# Fitting a nanobody to a mixed surface on a CheW-like protein

This site on a CheW-like domain-containing protein, from an unclassified Candidatus Omnitrophota organism, posed a problem of mixed chemistry. Its strands carried nonpolar side chains and its loops several charges, so a nanobody had to cover greasy surface while finding partners for any polar groups it buried. All structures and binding outcomes here were computed, and none was measured.

Target: MSTDTDQKAEDRASAQDLALKDIEGSVILIQGVFKPAVFNLLPKGNGNEVFVMEGRPSLESANTTCQELLGRKIRPTLIADNMAGFLFYKRLVKEVWLSYQMADEQGALCQIGGLILGVLGKRHHVPVKLYPSSEESKLMGKQRDIFYFQGVKVAPANIKGYVPLMEWLPREYITEIHA

Starting nanobody: EVQLVESGGGVVQPGGSLRLSCAASGFTFSDYSMHWVRQAPGKGPEWVSSIFSKGWATLYADSVKGRFTISRDNSKNTLYLQMNSLRPEDTALYYCARTPRIFIYLSRLKGYFDYSSQGTLVTVSS

Backbone model:
Amino acid sequence: MSTDTDQKAEDRASAQDLALKDIEGSVILIQGVFKPAVFNLLPKGNGNEVFVMEGRPSLESANTTCQELLGRKIRPTLIADNMAGFLFYKRLVKEVWLSYQMADEQGALCQIGGLILGVLGKRHHVPVKLYPSSEESKLMGKQRDIFYFQGVKVAPANIKGYVPLMEWLPREYITEIHA
Amino acid sequence: EVQLVESGGGVVQPGGSLRLSCAASGFTFSDYSMHWVRQAPGKGPEWVSSIFSKGWATLYADSVKGRFTISRDNSKNTLYLQMNSLRPEDTALYYCARTPRIFIYLSRLKGYFDYSSQGTLVTVSS
Repeated sequence: MSTDTDQKAEDRASAQDLALKDIEGSVILIQGVFKPAVFNLLPKGNGNEVFVMEGRPSLESANTTCQELLGRKIRPTLIADNMAGFLFYKRLVKEVWLSYQMADEQGALCQIGGLILGVLGKRHHVPVKLYPSSEESKLMGKQRDIFYFQGVKVAPANIKGYVPLMEWLPREYITEIHA
Repeated sequence: EVQLVESGGGVVQPGGSLRLSCAASGFTFSDYSMHWVRQAPGKGPEWVSSIFSKGWATLYADSVKGRFTISRDNSKNTLYLQMNSLRPEDTALYYCARTPRIFIYLSRLKGYFDYSSQGTLVTVSS
């Protein structure tokens, strides 16, 4: 009895682990909307998996960036914003690409979520590379932007929302920056 | 008095290399971002390359990317431009400039040069 149950559990874990081993150290994790020429820099061939963060609330990373990659015959894997830590803990990520709108001696202005990825990259010794954004974005969104996901209201009425769209990534989290 | 004095210009055949230097004095060099600018005969100024005051970021015009390398030595108050694989269209007067505050906005370098050098001529001809 417990032997059969253990075998089923082991089989499921083994299949999941095998898939993770296939992409270990091969993931280029991308967030933001980039000047199209930036994607000419992506390596071609085996051993490179492109993962794209969804980029709530705007979803521009998921939509615009994935469409540009598909047009270049690169099939990205979409990942939700809160799942990045899993990829780093499983040692899947080989480098992080962030778009930036502005940069100075202190760092760069990136899409919201760039700071979490910068911290993860530094903590796990994964290079964080910045490339130019194709778009200028507002610093703050509307409260409505966080309360709906795919047309579905995600929270009860009468609570407040807070919707930063951009954030500053300090220089210490940046491995290299491209203009 | 602020001074920027460049050297290293000359005549070279296509495919050759030159190294330009820009010696700075009269100010705290490590507080300034530094730039190379060129002006070809009959044309306006063209930005070539920039380096942040502490050297953590370097930027290049698309026309020189991969061929030119900007660097600085803050202990010698000197800015450098290593130019490789030179082409006839690189022929220009090259000068250095400084900016007290620089930033990048949508791939555009923003700031203004509050001091520029006189320039050194680079001629690339067969």

Numbering is sequential along each chain, with no antibody scheme.

## W56Q

Predicted affinity decreased with W56Q. The binder's W56 had lain against target E105, G107, R171, I174 and I177 and hydrogen-bonded to the E105 backbone. The mutant could not be placed reliably. Glutamine can donate a hydrogen bond, so the likelier loss was the broad indole surface.

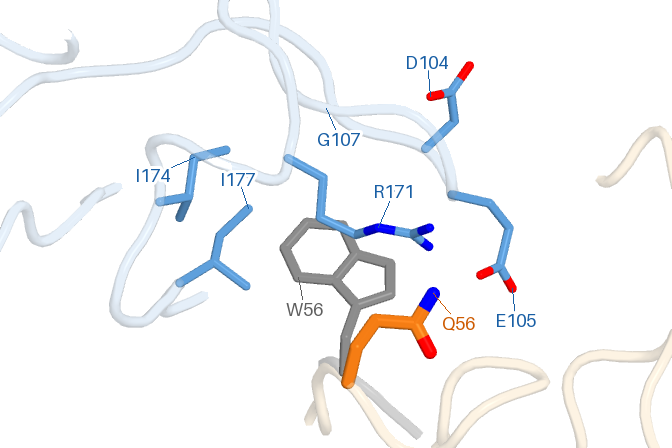
W56Q laid onto the earlier pose, with the old side chain gray, the new one orange and target residues, including E105, R171 and I177, blue. Only one of the repeated predictions is pictured each time, with dashes for its possible hydrogen bonds; only those that persist from model to model count as bonds in the text.

## W56Y

W56Y was also predicted to be harmful, and no trustworthy pose emerged. Tyrosine is aromatic, but its single ring probably could not span target E105, I174 and I177 while reproducing the indole's hydrogen bond.

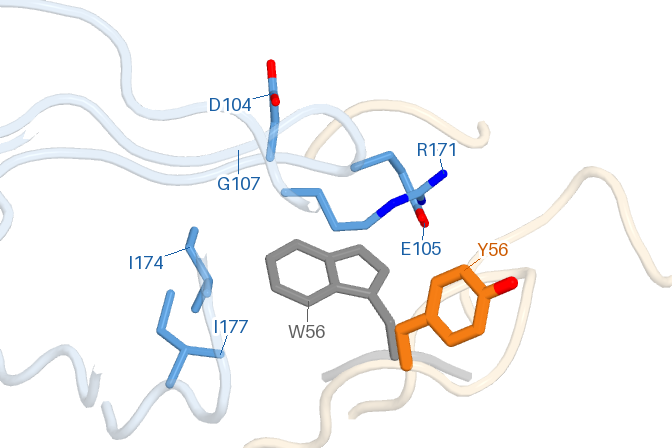
W56Y laid onto the earlier pose beside target E105, I174 and I177.

## S53Y, I104F and L106S

Together, S53Y, I104F and L106S were predicted to diminish binding. Binder S53 had hydrogen-bonded to target E105, while I104 and L106 had paired backbone to backbone with target A103 and Q101. The new side chains may have disturbed that pairing, but the pose was too uncertain to tell.

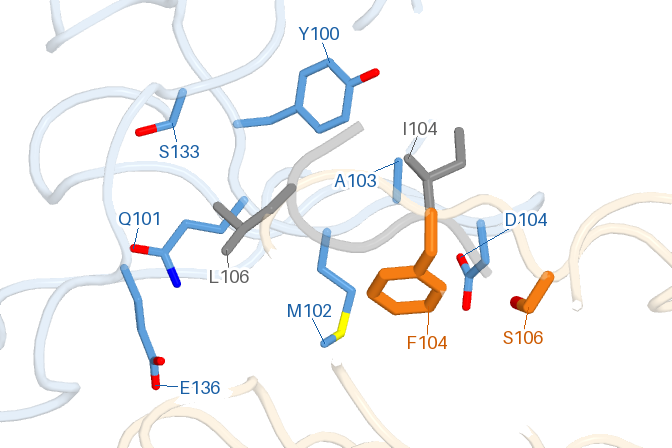
I104F and L106S with target Y100, Q101 and A103.

## Y105A

The Y105A swap decreased predicted affinity. The binder's tyrosine had rested on target M102 and hydrogen-bonded to E136. A methyl group presumably could replace neither interaction, although the mutant gave no dependable pose to inspect.

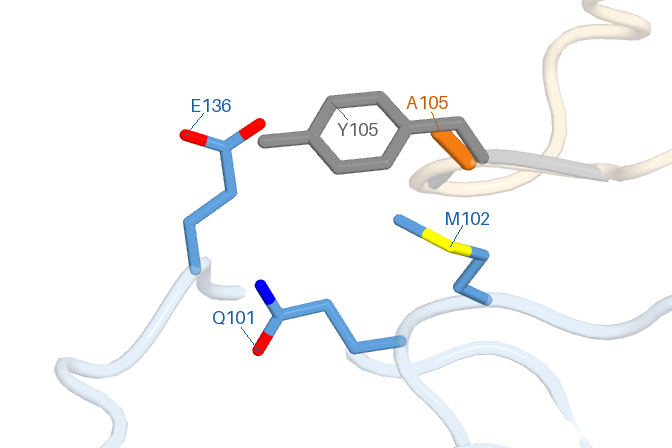
Y105A with target Q101, M102 and E136.

## S53N and K54S

S53N with K54S was predicted to boost binding, and this mutant became the current lead. Binder K54 had only grazed target E105, whereas S54 hydrogen-bonded to it through backbone and side chain and also bonded to target R171. Binder N53 kept the backbone bond to E105 but traded the side-chain bond for packing, and binder S33 lost its bond to E105. The new serine network plausibly outweighed those losses, though neither swap was tested alone.

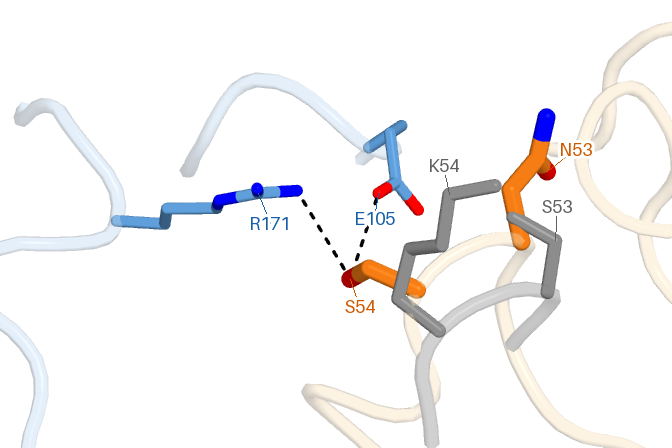
S53N and K54S with target E105 and R171.

## W56Y and L106V

Predicted affinity decreased sharply with W56Y and L106V, leaving no credible pose. Tyrosine at 56 had already been unfavorable alone. Binder L106 had touched target E136 and paired with the Q101 backbone, so the shorter, branched valine may have added to the cost.

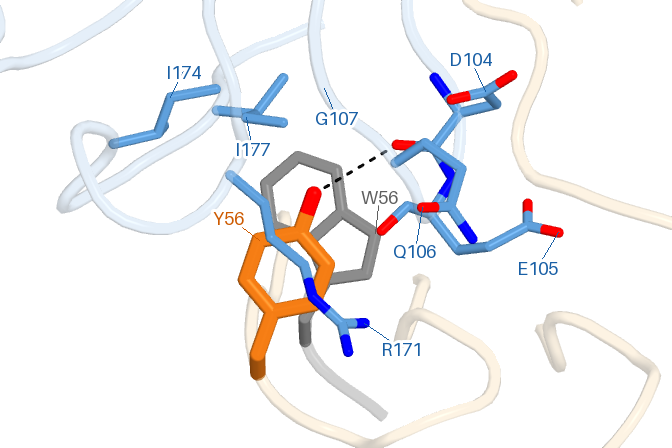
W56Y with target E105, R171, I174 and I177.

## Y105H and S107G

Y105H and S107G were jointly predicted to be helpful and were carried forward. Histidine preserved tyrosine's contacts with target M102 and E136. Glycine gave up serine's hydrogen bond to target K35 and its packing against P132, but binder L106 now bonded to K35 through its backbone and leaned on target Q101. Glycine's flexibility may have let the loop settle closer.

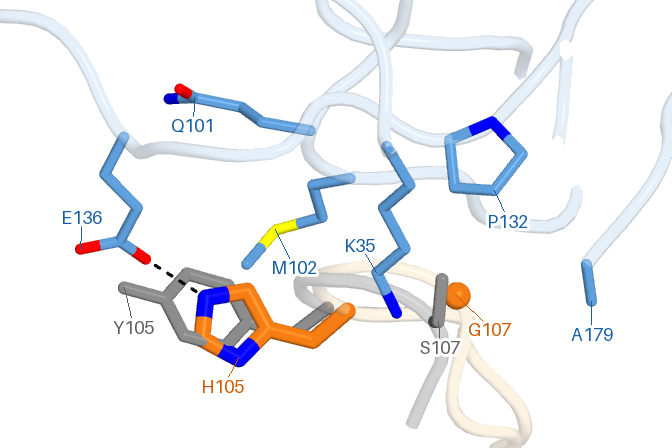
Y105H and S107G with target K35, M102, P132 and E136.

## A57L, I104D and L106F

The combination of A57L, I104D and L106F was predicted to be very harmful, and its placement was unreliable. Binder A57 had been peripheral, but I104 had sat against target Y100 and A103, where a carboxylate would probably be costly to bury. Phenylalanine may also have fitted poorly in leucine's place among target Q101, E135 and E136.

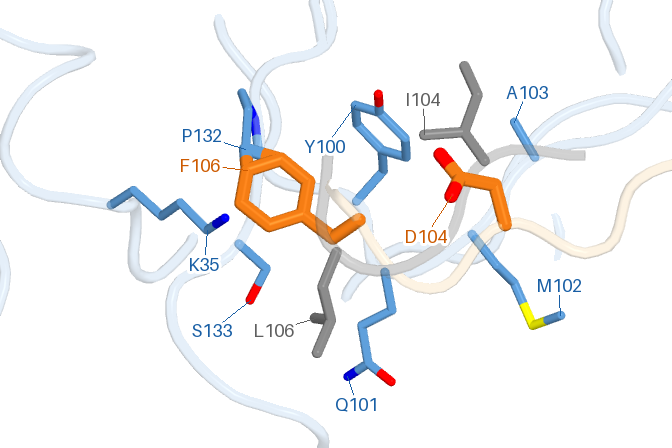
I104D and L106F with target K35, Y100, Q101 and A103.

## S54W and G107E

S54W plus G107E was predicted to diminish binding greatly, with no convincing pose. Tryptophan put bulk where the binder's serine had bonded to target E105 and R171. Glutamate may have restricted the loop or brought negative charge too near target E135 and E136.

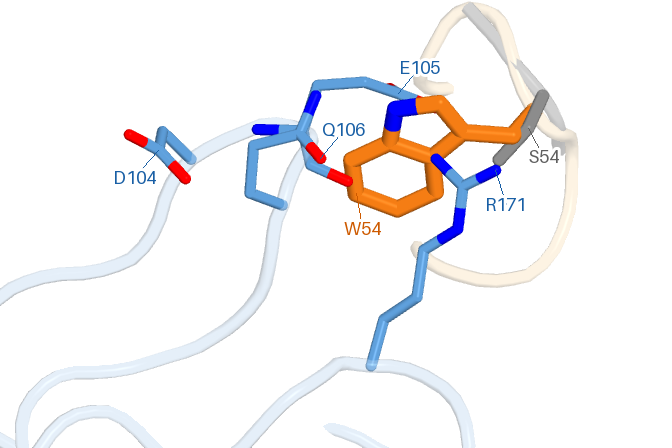
S54W laid onto the earlier pose beside target E105 and R171.

## I104V and L106I

With I104V and L106I, predicted affinity decreased. Their backbone hydrogen bonds all survived, but valine lost the packing against target A103, and isoleucine that against target Q101 and E135. Side-chain reach and branching therefore seemed to matter even with the main chain paired.

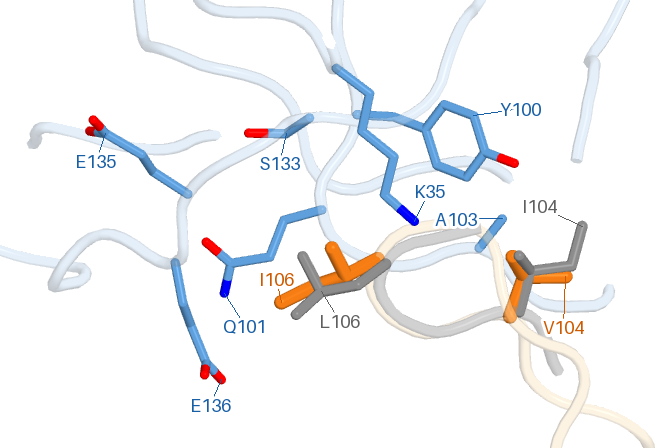
I104V and L106I with target Y100, Q101, A103 and E136.

## W56E and T58I

A large decrease in predicted affinity followed W56E and T58I, and the mutant's position was uncertain. Binder T58 had only brushed target I177. The likelier cause was replacing the indole with a negative charge beside target D104 and E105.

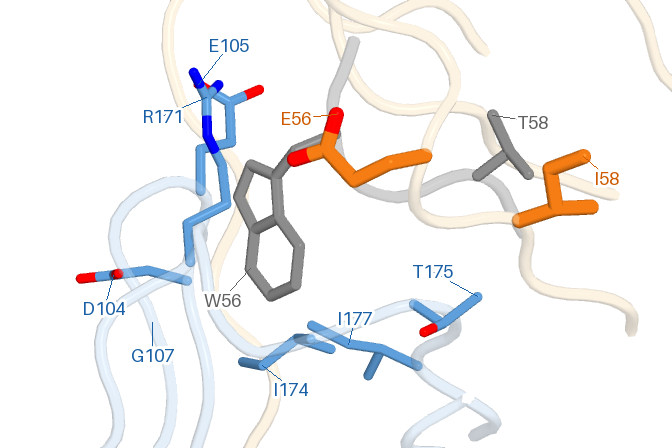
W56E and T58I with target D104, E105, R171 and I177.

## N53S and I104V

N53S paired with I104V was predicted to be harmful. Binder S53 regained its side-chain bond to target E105, but neighboring S54 lost both of its bonds there, suggesting that the two positions were coupled. Valine again lacked packing against target A103, and binder R108 came near the like charge of target K35.

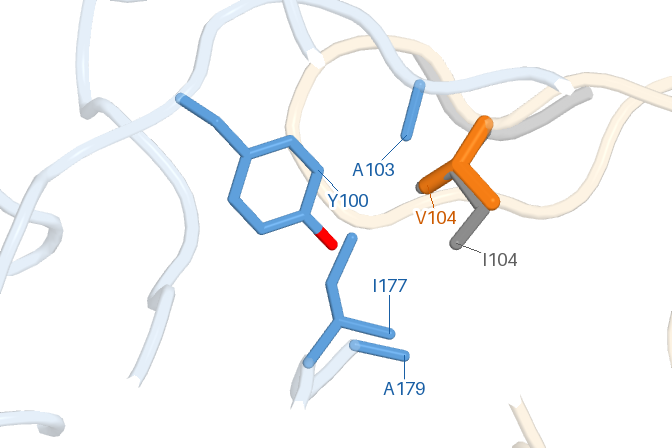
I104V with target Y100, A103, I177 and A179.

## I102R and I104Q

Introducing I102R and I104Q decreased predicted affinity steeply. Arginine found no steady partner, despite isoleucine having been near target D104. Glutamine lost the packing against target Y100 and A103 and the backbone pairing with A103. The binder shifted, and new contacts with target A103, I177 and A179 apparently did not compensate.

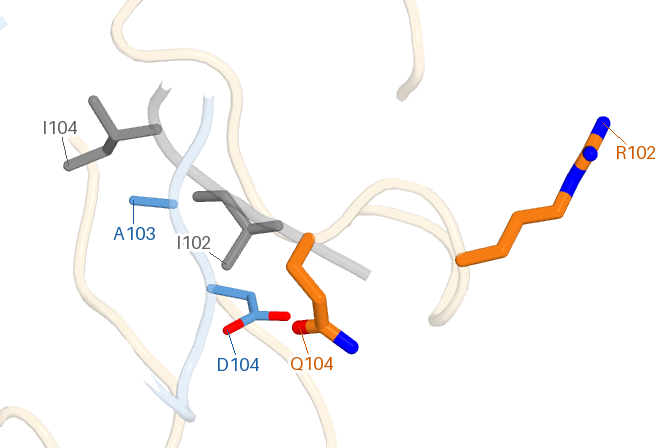
I102R and I104Q beside target A103 and D104, with the old binder laid onto the new pose.

## I102K and G107W

I102K and G107W together were predicted to diminish binding. Lysine only skimmed target D104 and E105. Tryptophan gained contact with target S133, E135 and E136, but binder I104 lost its packing against target Y100 and A103. The large ring may have levered the loop out of its seat.

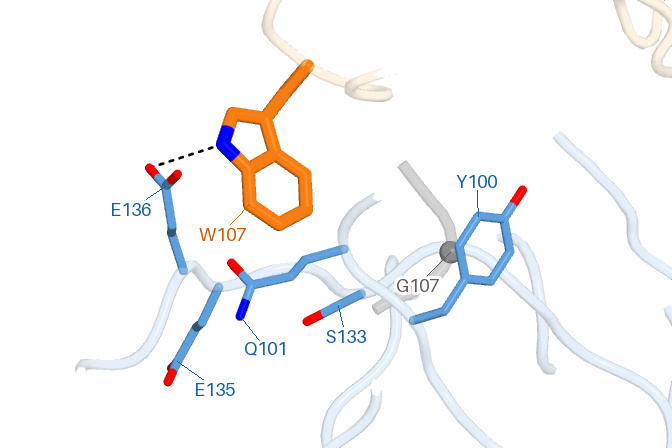
G107W beside target S133, E135 and E136, with the old binder laid onto the new pose.

## I102F

Predicted affinity increased with I102F, which joined the current lead. Both side chains made only glancing contact with target D104, so the contacts did not explain the gain.

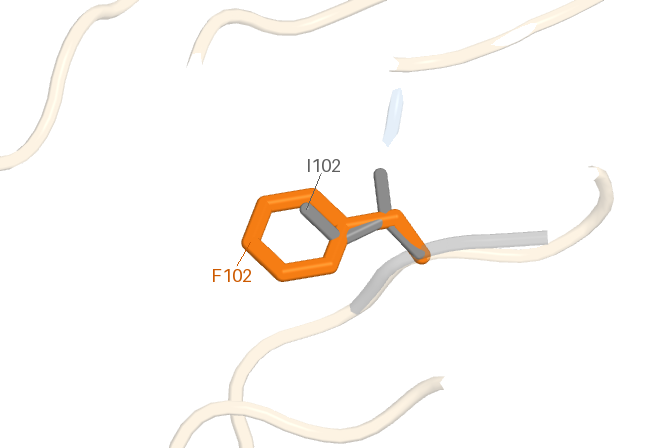
I102F, with no target residue close enough to be drawn.

## L59F, I104L and H105Y

L59F, I104L and H105Y were predicted to boost binding as a set, and all were kept. Binder F59 packed against target I177 and A179, which leucine had scarcely reached. L104 retained contact with target Y100 and A179 and the backbone bond to A103, though not the A103 packing. Y105 kept the bond to target E136 and packed there instead of on M102. Elsewhere, binder L106 gained contact with target S133, and S54 lost its bond to target R171. The added aromatic packing was a plausible contributor, but no swap was isolated.

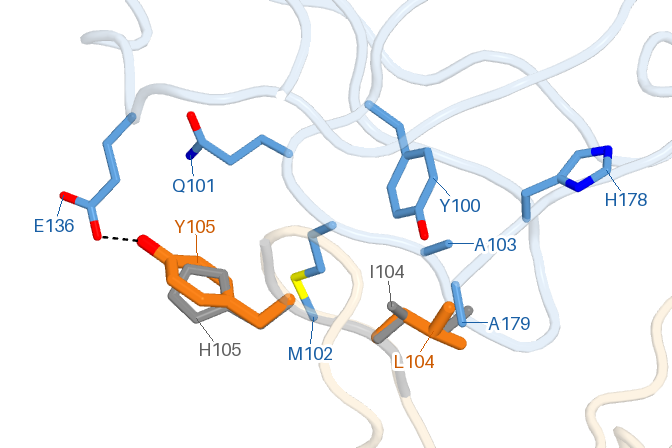
I104L and H105Y with target Y100, A103, E136 and A179.

## The resulting design

The best design carried S53N, K54S, L59F, I102F, I104L and S107G, and its predicted affinity was far above that of the start, with a confidently modelled interface.

Final nanobody: EVQLVESGGGVVQPGGSLRLSCAASGFTFSDYSMHWVRQAPGKGPEWVSSIFNSGWATFYADSVKGRFTISRDNSKNTLYLQMNSLRPEDTALYYCARTPRFFLYLGRLKGYFDYSSQGTLVTVSS

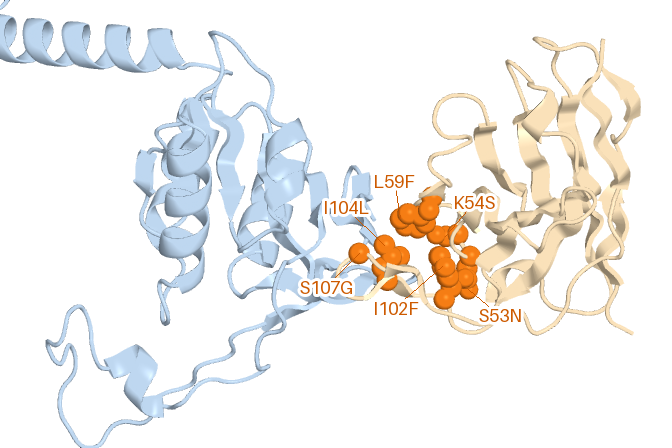
The whole final complex, with the target pale blue, the binder pale orange and side chains differing from the start as orange spheres.

## What this target wants from a binder

The predictions favored two gripping regions. In the first, binder W56 covered the patch from target E105 to I177, while small polar residues, N53 and S54, hydrogen-bonded to E105. Binder F52 and F59 supplied aromatic packing nearby.

In the second, binder positions 104 and 106 paired with the target's strand backbone. The preferred designs had leucine or isoleucine at 104, leucine at 106, glycine at 107 and, at 105, a ring able to hydrogen-bond to target E136. Phenylalanine was favored at 102 for reasons that stayed unclear.

The predictions argued against replacing W56 or trimming 105 to alanine. On the weaker evidence of combined swaps, they also disfavored polar or shortened side chains at 104 and bulk at 53, 54 or 107.